# A nanobody at the surface of aminodeoxychorismate lyase

The starting design is a nanobody (VHH) that spans two patches of aminodeoxychorismate lyase from Clostridiales bacterium GWB2_37_7.

Target sequence: MTLDQVVILASIIEREAKWDKDRKTISAVFHNRLKKNMKLESCATVQYLLKDQKPDLTYEDLKVDSPYNTYMYAGLPIGPISSPGAKSIEAALYPDDVDYLFFFVSKDGSHIFSRTYEEHLNAQNKLK

Starting binder: EVQLQESGGGLVQAGGSLRLSCAASGRTSILYAMGWFRQAPGKEREFVAEIDFLDGGTYYADSVKGRFTISRDNAKNTVYLQMNSLKPEDTAVYYCAAERISTRAYDYWGQGTQVTVSS

Computed backbone of the complex, before any changes:
Amino acid sequence: MTLDQVVILASIIEREAKWDKDRKTISAVFHNRLKKNMKLESCATVQYLLKDQKPDLTYEDLKVDSPYNTYMYAGLPIGPISSPGAKSIEAALYPDDVDYLFFFVSKDGSHIFSRTYEEHLNAQNKLK
Amino acid sequence: EVQLQESGGGLVQAGGSLRLSCAASGRTSILYAMGWFRQAPGKEREFVAEIDFLDGGTYYADSVKGRFTISRDNAKNTVYLQMNSLKPEDTAVYYCAAERISTRAYDYWGQGTQVTVSS
């Protein structure tokens, strides 16, 4: 990855992670998706586009046609979406060595990770 | 803020069919997907079927593939589960659930509807 790409990825991790413990694992998911040419599908990139902060995005928001929108295009957005801190830059450079491709956010803001979409759906059972 | 109401459950003989409905109300625009889960007595709840709202993609548990079809009424925030070739092992409480965009988690659940398949 180039230096610019590291900064862009770190800017996404900065907005995605609530807890330091999740940064490197979130980074691993994004690295793995990039390697597989999968869309990152980060709500943080869509929030950046909309200029007004919203507590919840709508599915219409996910359809905005922009090179920042990772629901529309595979790869990194065209530029950074935040000023990343040192821990997010470190996580972008040194992701966890795991094969996760999916995550969802639990009620306390921590992330639950999965290798396949079937595992992702089965993990949803344990929330309720 | 989001409410889900299931209907269409009941008693049916093996080999028969039922159609479940789930109506979503409230702030439905924040939903990424809707789906069905089921829980048989003494068992853990398991995933059954899902339809996403962006492109209409569907996913099914292996145990129901080819027998169950999930669909959505584009105009009504309603999702259907057509259950064909029903077996006694399909007996369960069926729950409608909805995935929130912001979390990518199934944060919203209905009360459940009983499906009983007799021999």

CDR1 and part of CDR3 meet the target's Asp56–Leu62 stretch. CDR3 also runs along the target strand holding Phe104 and Val105, while CDR2 and the framework cover the target's Tyr117–Asn125 helix.

All structures and binding effects here are computed predictions, and none is measured. Numbering is sequential along each chain, with no antibody scheme applied. Mutations are always in the binder, and each round builds on the parent, meaning the best design so far.

## CDR3 and the flanking loops

Round 1 combines Ile30→Thr, Tyr59→Phe, Ile101→His and Ala105→His. In that order, the old residues touch target Asp56, Tyr117/Leu121, Leu57/Thr58/Tyr59/Leu62 and Phe104. The set seems strongly unfavorable to predicted binding. His101 finds no stable partner, while the other three keep theirs. Losing isoleucine's hydrophobic fit is a likely cause, though nothing isolates it.

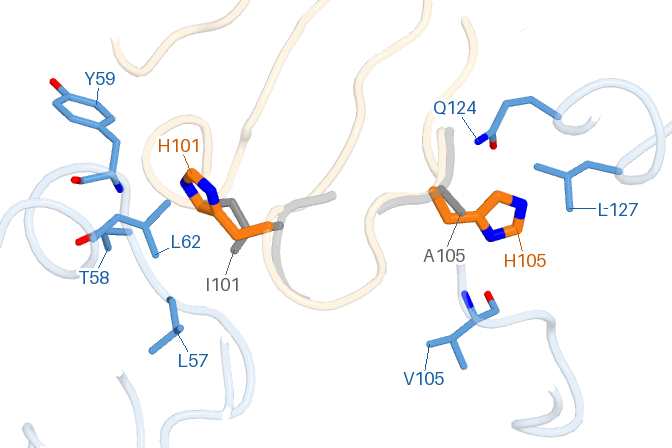
Ile101→His and Ala105→His near target Leu57, Tyr59, Leu62 and Leu127, with old side chains gray, new ones orange and target residues blue. Only one of the repeated predictions is pictured each time, with dashes for its possible hydrogen bonds; the text counts only contacts that most of the models share.

Round 2 tries Tyr59→Ile and Ile101→Thr, at the same target helix and Leu57–Leu62 patch. Following these mutations, predicted binding is reduced. Ile59 no longer reaches target Leu121, and Thr101 keeps only target Leu57 and Leu62. Smaller side chains probably cover less nonpolar surface.

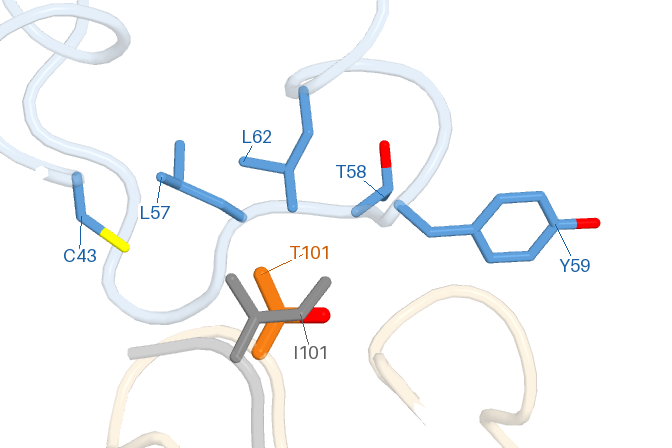
Ile101→Thr beside target Leu57, Thr58, Tyr59 and Leu62.

Round 3 pairs Ser29→Arg with Thr103→Val. Ser29 rests on target Thr58, and the two old residues make backbone hydrogen bonds to target Tyr59 and Val105, respectively. The variant's predicted affinity probably stays level with the parent's. Both bonds survive, as main-chain bonds can, and a new salt bridge from Arg29 to target Glu60 brings no net gain.

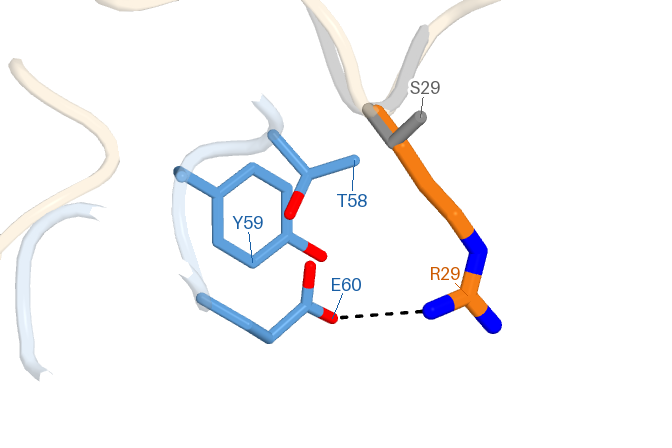
Ser29→Arg beside target Thr58, Tyr59 and Glu60.

Round 4 makes Tyr59→Arg and Tyr106→Trp, replacing rings that lie on target Tyr117/Leu121 and Gln124. With these, the modelled association seems to hold. Arg59 lets go of target Leu121 and Trp106 picks it up, so the changes may offset each other.

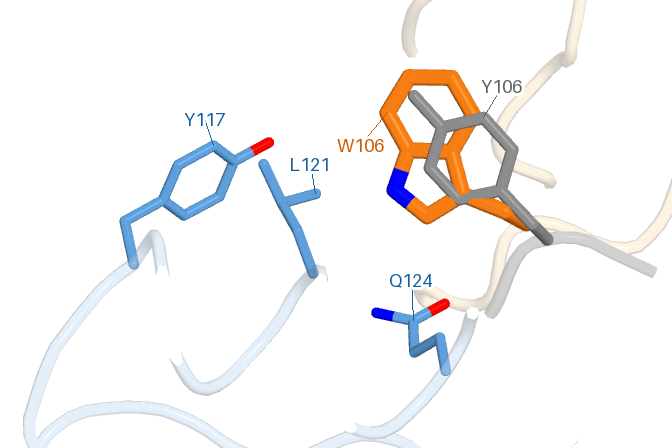
Tyr106→Trp beside target Tyr117, Leu121 and Gln124.

Round 5 tests Leu31→Ile and Arg104→Ser. Leu31 grazes target Tyr59, while Arg104 forms a salt bridge with target Glu41 and touches target Phe104 and Gln124. With this pair, predicted binding holds steady. Ser104 keeps the latter contacts, suggesting that the salt bridge is dispensable here.

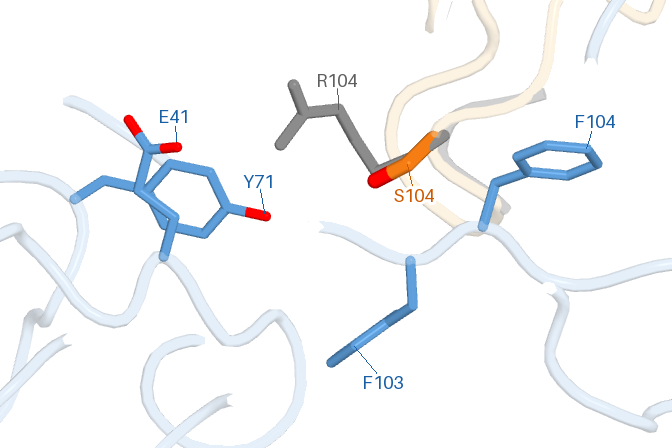
Arg104→Ser near target Glu41, Phe103 and Phe104.

Round 6 brings Thr103→Gly and Arg104→Leu to the segment lying against target Phe104 and Val105. The pair appears highly unfavorable to predicted binding, and the model cannot place the binder with confidence. Glycine may loosen the backbone pairing, or leucine may suit the site poorly.

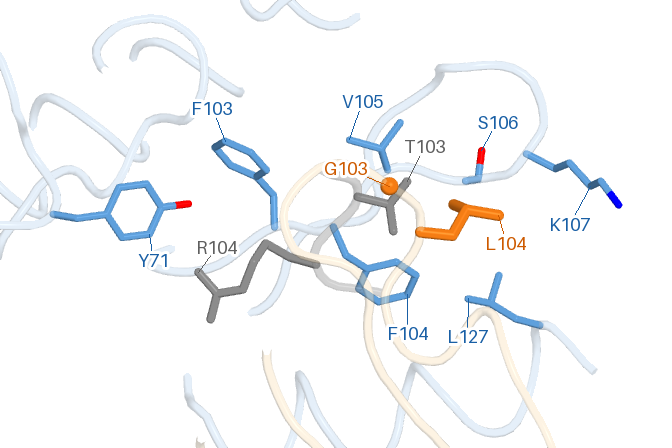
Thr103→Gly and Arg104→Leu overlaid on the parent's pose, near target Phe103, Phe104 and Val105.

## Around the target's Asp56 loop

Round 7 introduces Ser29→Ala and Ile30→Ser, where the parent touches target Thr58/Tyr59 and Asp56. Following both, predicted binding is essentially unaltered. The contacts persist, so neither original side chain looks essential.

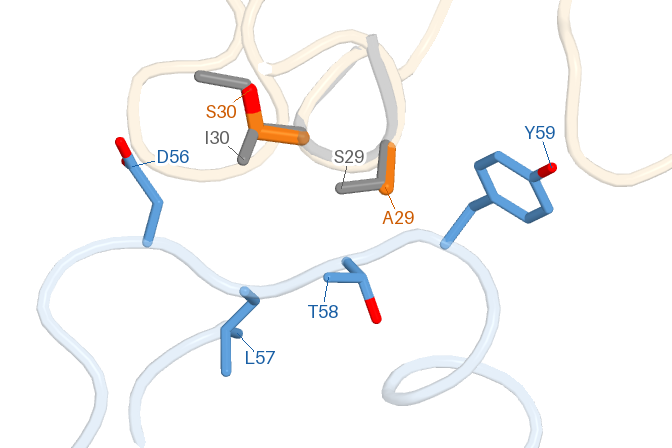
Ser29→Ala and Ile30→Ser along target Asp56, Leu57, Thr58 and Tyr59.

Round 8 combines Ser29→Gly, Asp52→Arg, Phe53→Leu and Ser102→Glu. Ser29 sits at target Thr58/Tyr59, Ser102 hydrogen-bonds to target Asp56, and the CDR2 pair has no lasting contact. The variant's predicted affinity probably rises above the parent's, and all four mutations carry forward. Glu102 lies against target Cys43, Asp56 and Leu57, hydrogen-bonding to target Gln47 and the Leu57 backbone. Gly29 keeps its backbone bond, Leu53 brushes target Tyr59, and Arg52 has no partner. Glutamate's longer reach is a plausible contributor, but the credit belongs to the set.

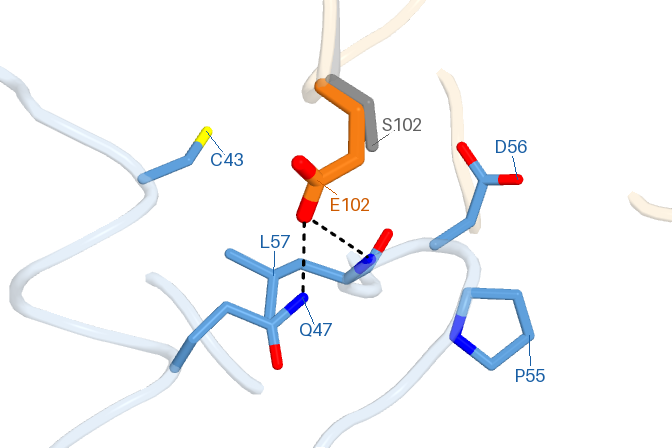
Ser102→Glu among target Cys43, Gln47, Asp56 and Leu57.

Round 9 tries Gly29→Trp, at the backbone bond to target Tyr59, and Glu102→Met, at target Cys43, Gln47, Asp56 and Leu57. With these, the computed association seems to hold. Trp29 adds contact with target Thr58, and Met102 keeps the packing without the hydrogen bonds. Filling that space may matter more than charge.

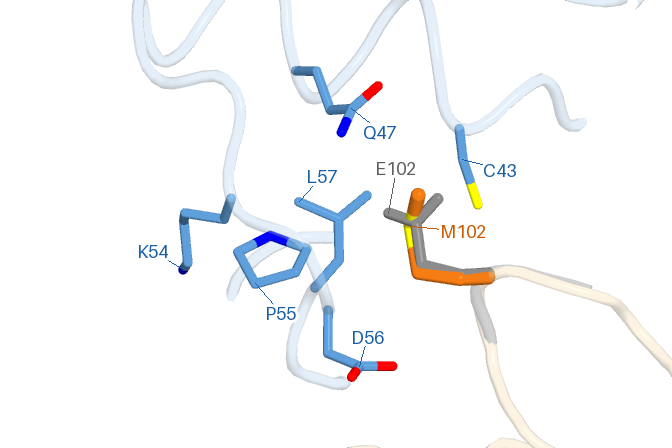
Glu102→Met among target Cys43, Gln47, Asp56 and Leu57.

Round 10 makes Glu99→Thr and Arg100→Asp. Glu99 has no regular partner, and Arg100 forms a salt bridge with target Asp56. With this pair, predicted binding improves, giving a new parent. Neither new residue holds a contact, and Glu102 loses some of its own. Elsewhere, binder Tyr32 hydrogen-bonds to target Glu41, and binder Leu53 and Arg72 engage target Tyr59. The benefit may be indirect, through a resettling of the loops.

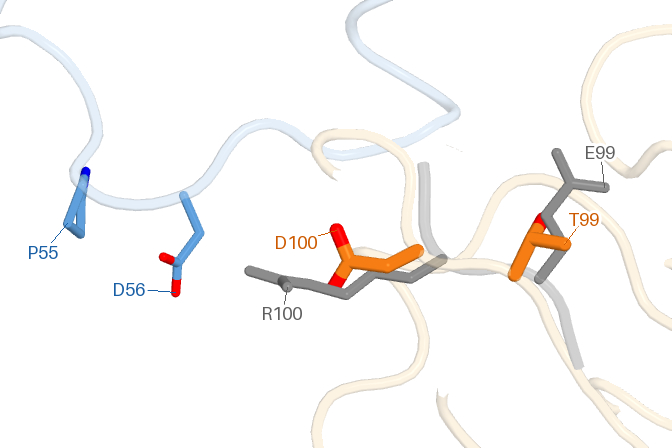
Glu99→Thr and Arg100→Asp near target Pro55 and Asp56.

Round 11 pairs Tyr32→Phe with Ile101→Thr. Tyr32 touches target Glu41, Leu62 and Tyr71, and Ile101 covers the target's Leu57–Leu62 patch. In this parent, the pair seems very unfavorable to predicted binding. The pose shifts, leaving Phe32 only target Leu62 and Thr101 scarcely reaching target Leu57. Binder Arg27 and Gly29 lose their bonds too, consistent with a weakened anchor.

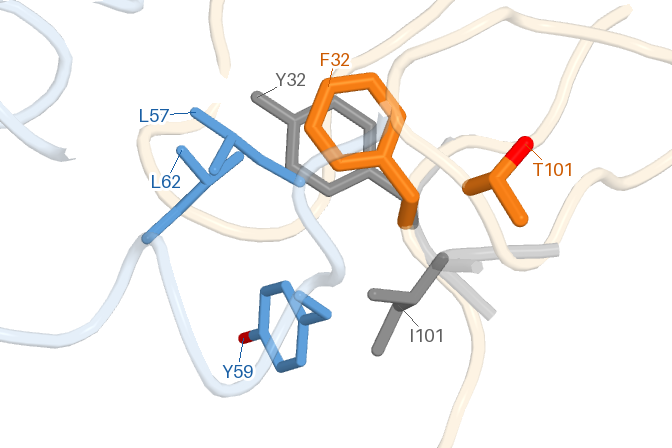
Tyr32→Phe and Ile101→Thr near target Leu57, Tyr59 and Leu62, with the parent overlaid on the variant's pose.

## The Tyr117 helix and CDR2

Round 12 tests Ala33→Ile and Tyr106→Leu. Ala33 makes no consistent contact, while Tyr106 leans on target Gln124 and bonds to it through the backbone. Following these mutations, predicted binding is enhanced, and both are kept. Ile33 just reaches target Tyr117, and Leu106 stays on target Gln124 without the hydrogen bond. The contacts do not explain the gain.

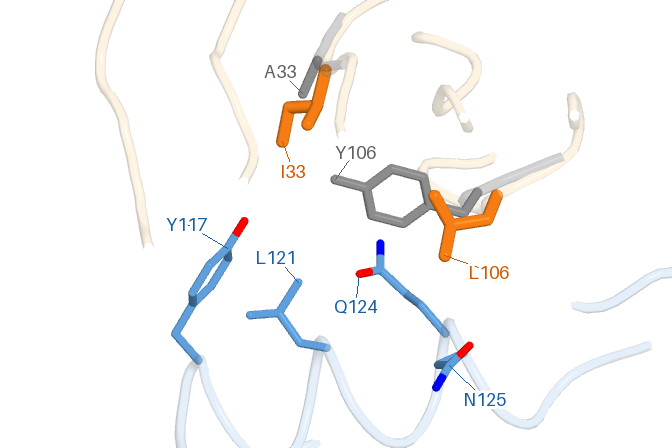
Ala33→Ile and Tyr106→Leu near target Tyr117, Leu121 and Gln124.

Round 13 combines Gly29→Ile, Ile33→Tyr, Glu50→Met and Leu53→Ile. Gly29 and Leu53 meet target Tyr59, while Ile33 skims target Tyr117 and Glu50 hydrogen-bonds to it. The variant's predicted affinity probably sinks far below the parent's. Nonpolar contact grows, but Met50 cannot keep that hydrogen bond. Binder Arg52 also loses a salt bridge it has by now formed with target Glu41. These polar losses may outweigh the added packing.

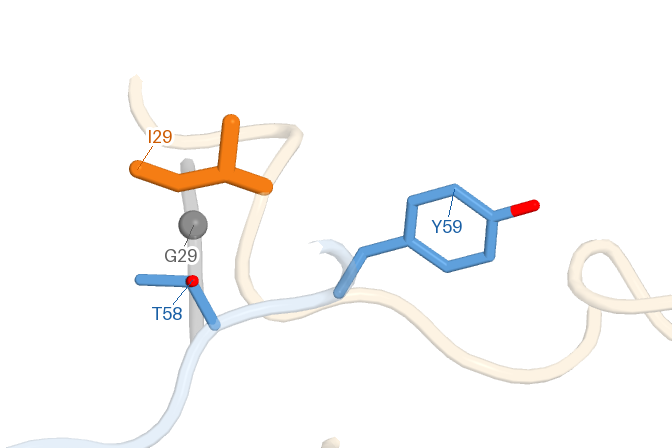
Gly29→Ile beside target Thr58 and Tyr59.

Round 14 makes Gly29→Pro, Leu31→Ile, Tyr32→Ile and Leu54→Tyr. The first two sit at target Tyr59, and the others share target Leu62 and Tyr71, with Leu54 also on target Lys63. With this set, the modelled association seems to deteriorate. Pro29 loses the backbone bond and Ile32 hardly reaches target Leu62, although Tyr54 gains a hydrogen bond to target Glu41. Proline's lack of a backbone NH may be part of the cost.

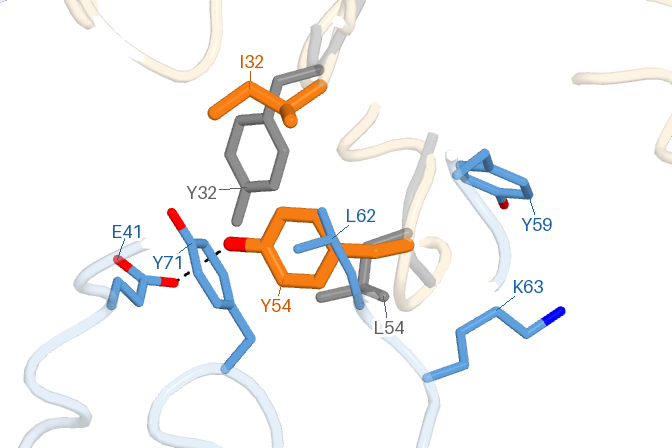
Leu54→Tyr and Tyr32→Ile near target Glu41, Leu62, Lys63 and Tyr71.

## The Phe104 strand and the Leu62 patch

Round 15 brings Leu31→Tyr, Leu53→Pro, Arg104→Tyr and Ala105→Leu. Both old leucines sit at target Tyr59, and Ala105 brushes the target strand. Arg104 now has a salt bridge with target Glu16 and also touches target Glu41, Phe103, Phe104 and Gln124. With these mutations, predicted binding weakens sharply, and no reliable pose emerges. Crowding at the strand or a proline-distorted CDR2 could be responsible.

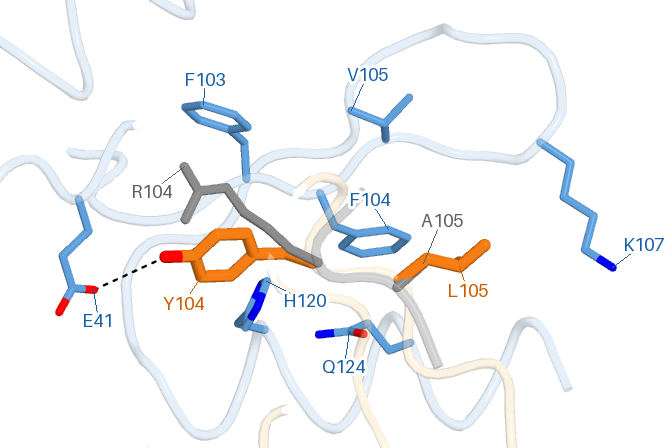
Arg104→Tyr and Ala105→Leu near target Glu41, Phe103, Phe104 and Val105.

Round 16 tries Leu54→Met, Tyr59→Trp, Thr99→Val and Leu106→Glu. Leu54 lies on target Leu62, Lys63 and Tyr71, binder Tyr59 on target Tyr117 and Leu121, and the other two at target Gln124, Thr99 only lightly. The set seems strongly unfavorable to predicted binding. The pose is too uncertain to read contacts, though placing a charge at a packing position such as 106 could be costly.

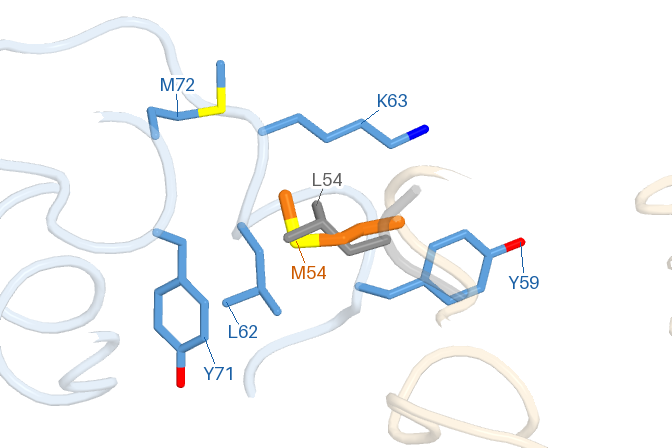
Leu54→Met near target Leu62, Lys63 and Tyr71.

Round 17 combines Ile30→Val, Tyr32→Phe, Ile101→Tyr and Thr103→His. The old residues touch target Asp56, Leu62/Tyr71, the Leu57–Leu62 patch and Val105, respectively. Following these changes, predicted binding is greatly reduced. Phe32 and His103 keep their partners, but Val30 leaves target Asp56, and Tyr101 gives up target Thr58 and Tyr59 while reaching target Cys43. Binder Glu102 loses its bond to target Gln47, so the larger ring may be disturbing its neighbor.

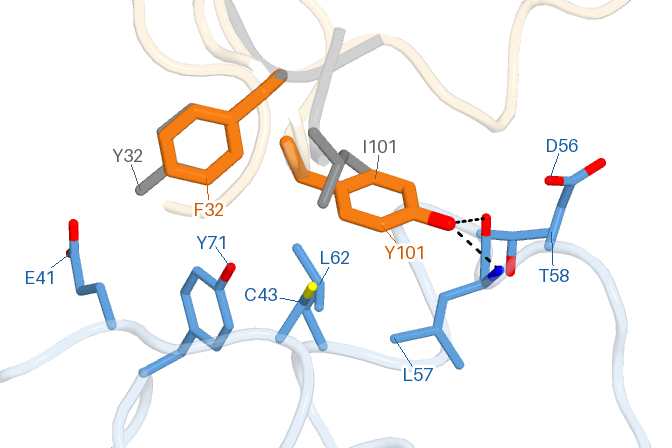
Ile101→Tyr and Tyr32→Phe near target Cys43, Leu57, Leu62 and Tyr71.

## What this target wants

The best design comes from round 12 and carries Ser29→Gly, Ala33→Ile, Asp52→Arg, Phe53→Leu, Glu99→Thr, Arg100→Asp, Ser102→Glu and Tyr106→Leu. Its interface is confidently modelled, and its predicted binding is far better than the starting design's.

Final binder: EVQLQESGGGLVQAGGSLRLSCAASGRTGILYIMGWFRQAPGKEREFVAEIRLLDGGTYYADSVKGRFTISRDNAKNTVYLQMNSLKPEDTAVYYCAATDIETRALDYWGQGTQVTVSS

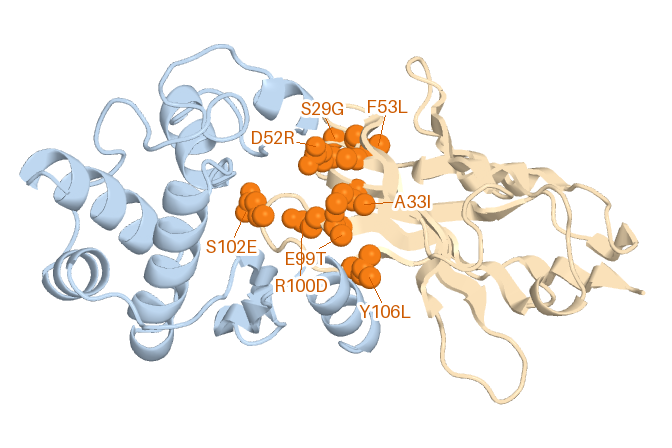
The final complex, with the target pale blue, the binder pale orange and side chains that differ from the start as orange spheres.

The predictions favor a branched hydrophobe, Ile101, on target Leu57, Thr58, Tyr59 and Leu62, with binder Tyr32 and Leu54 covering target Leu62 and Tyr71. Every variant replacing Ile101 or Tyr32 fares worse, though always alongside other mutations. Binder position 102 suits a long side chain, glutamate or methionine, that reaches target Cys43.

They also favor keeping the backbone bonds from binder positions 29 and 103 to target Tyr59 and Val105. Position 29 accepts side chains of many sizes. On the target helix, the preferred arrangement has binder Glu50 hydrogen-bonded to target Tyr117, binder Phe47 and Tyr59 on target Leu121, and binder Leu106 on target Gln124.

The predictions argue for caution with proline at binder positions 29 and 53, glycine at 103, and bulky hydrophobes at 104 and 105, although none is tested alone. Avoid designing for salt bridges alone: adding one in round 3 brings no predicted gain, and round 10 improves while giving one up.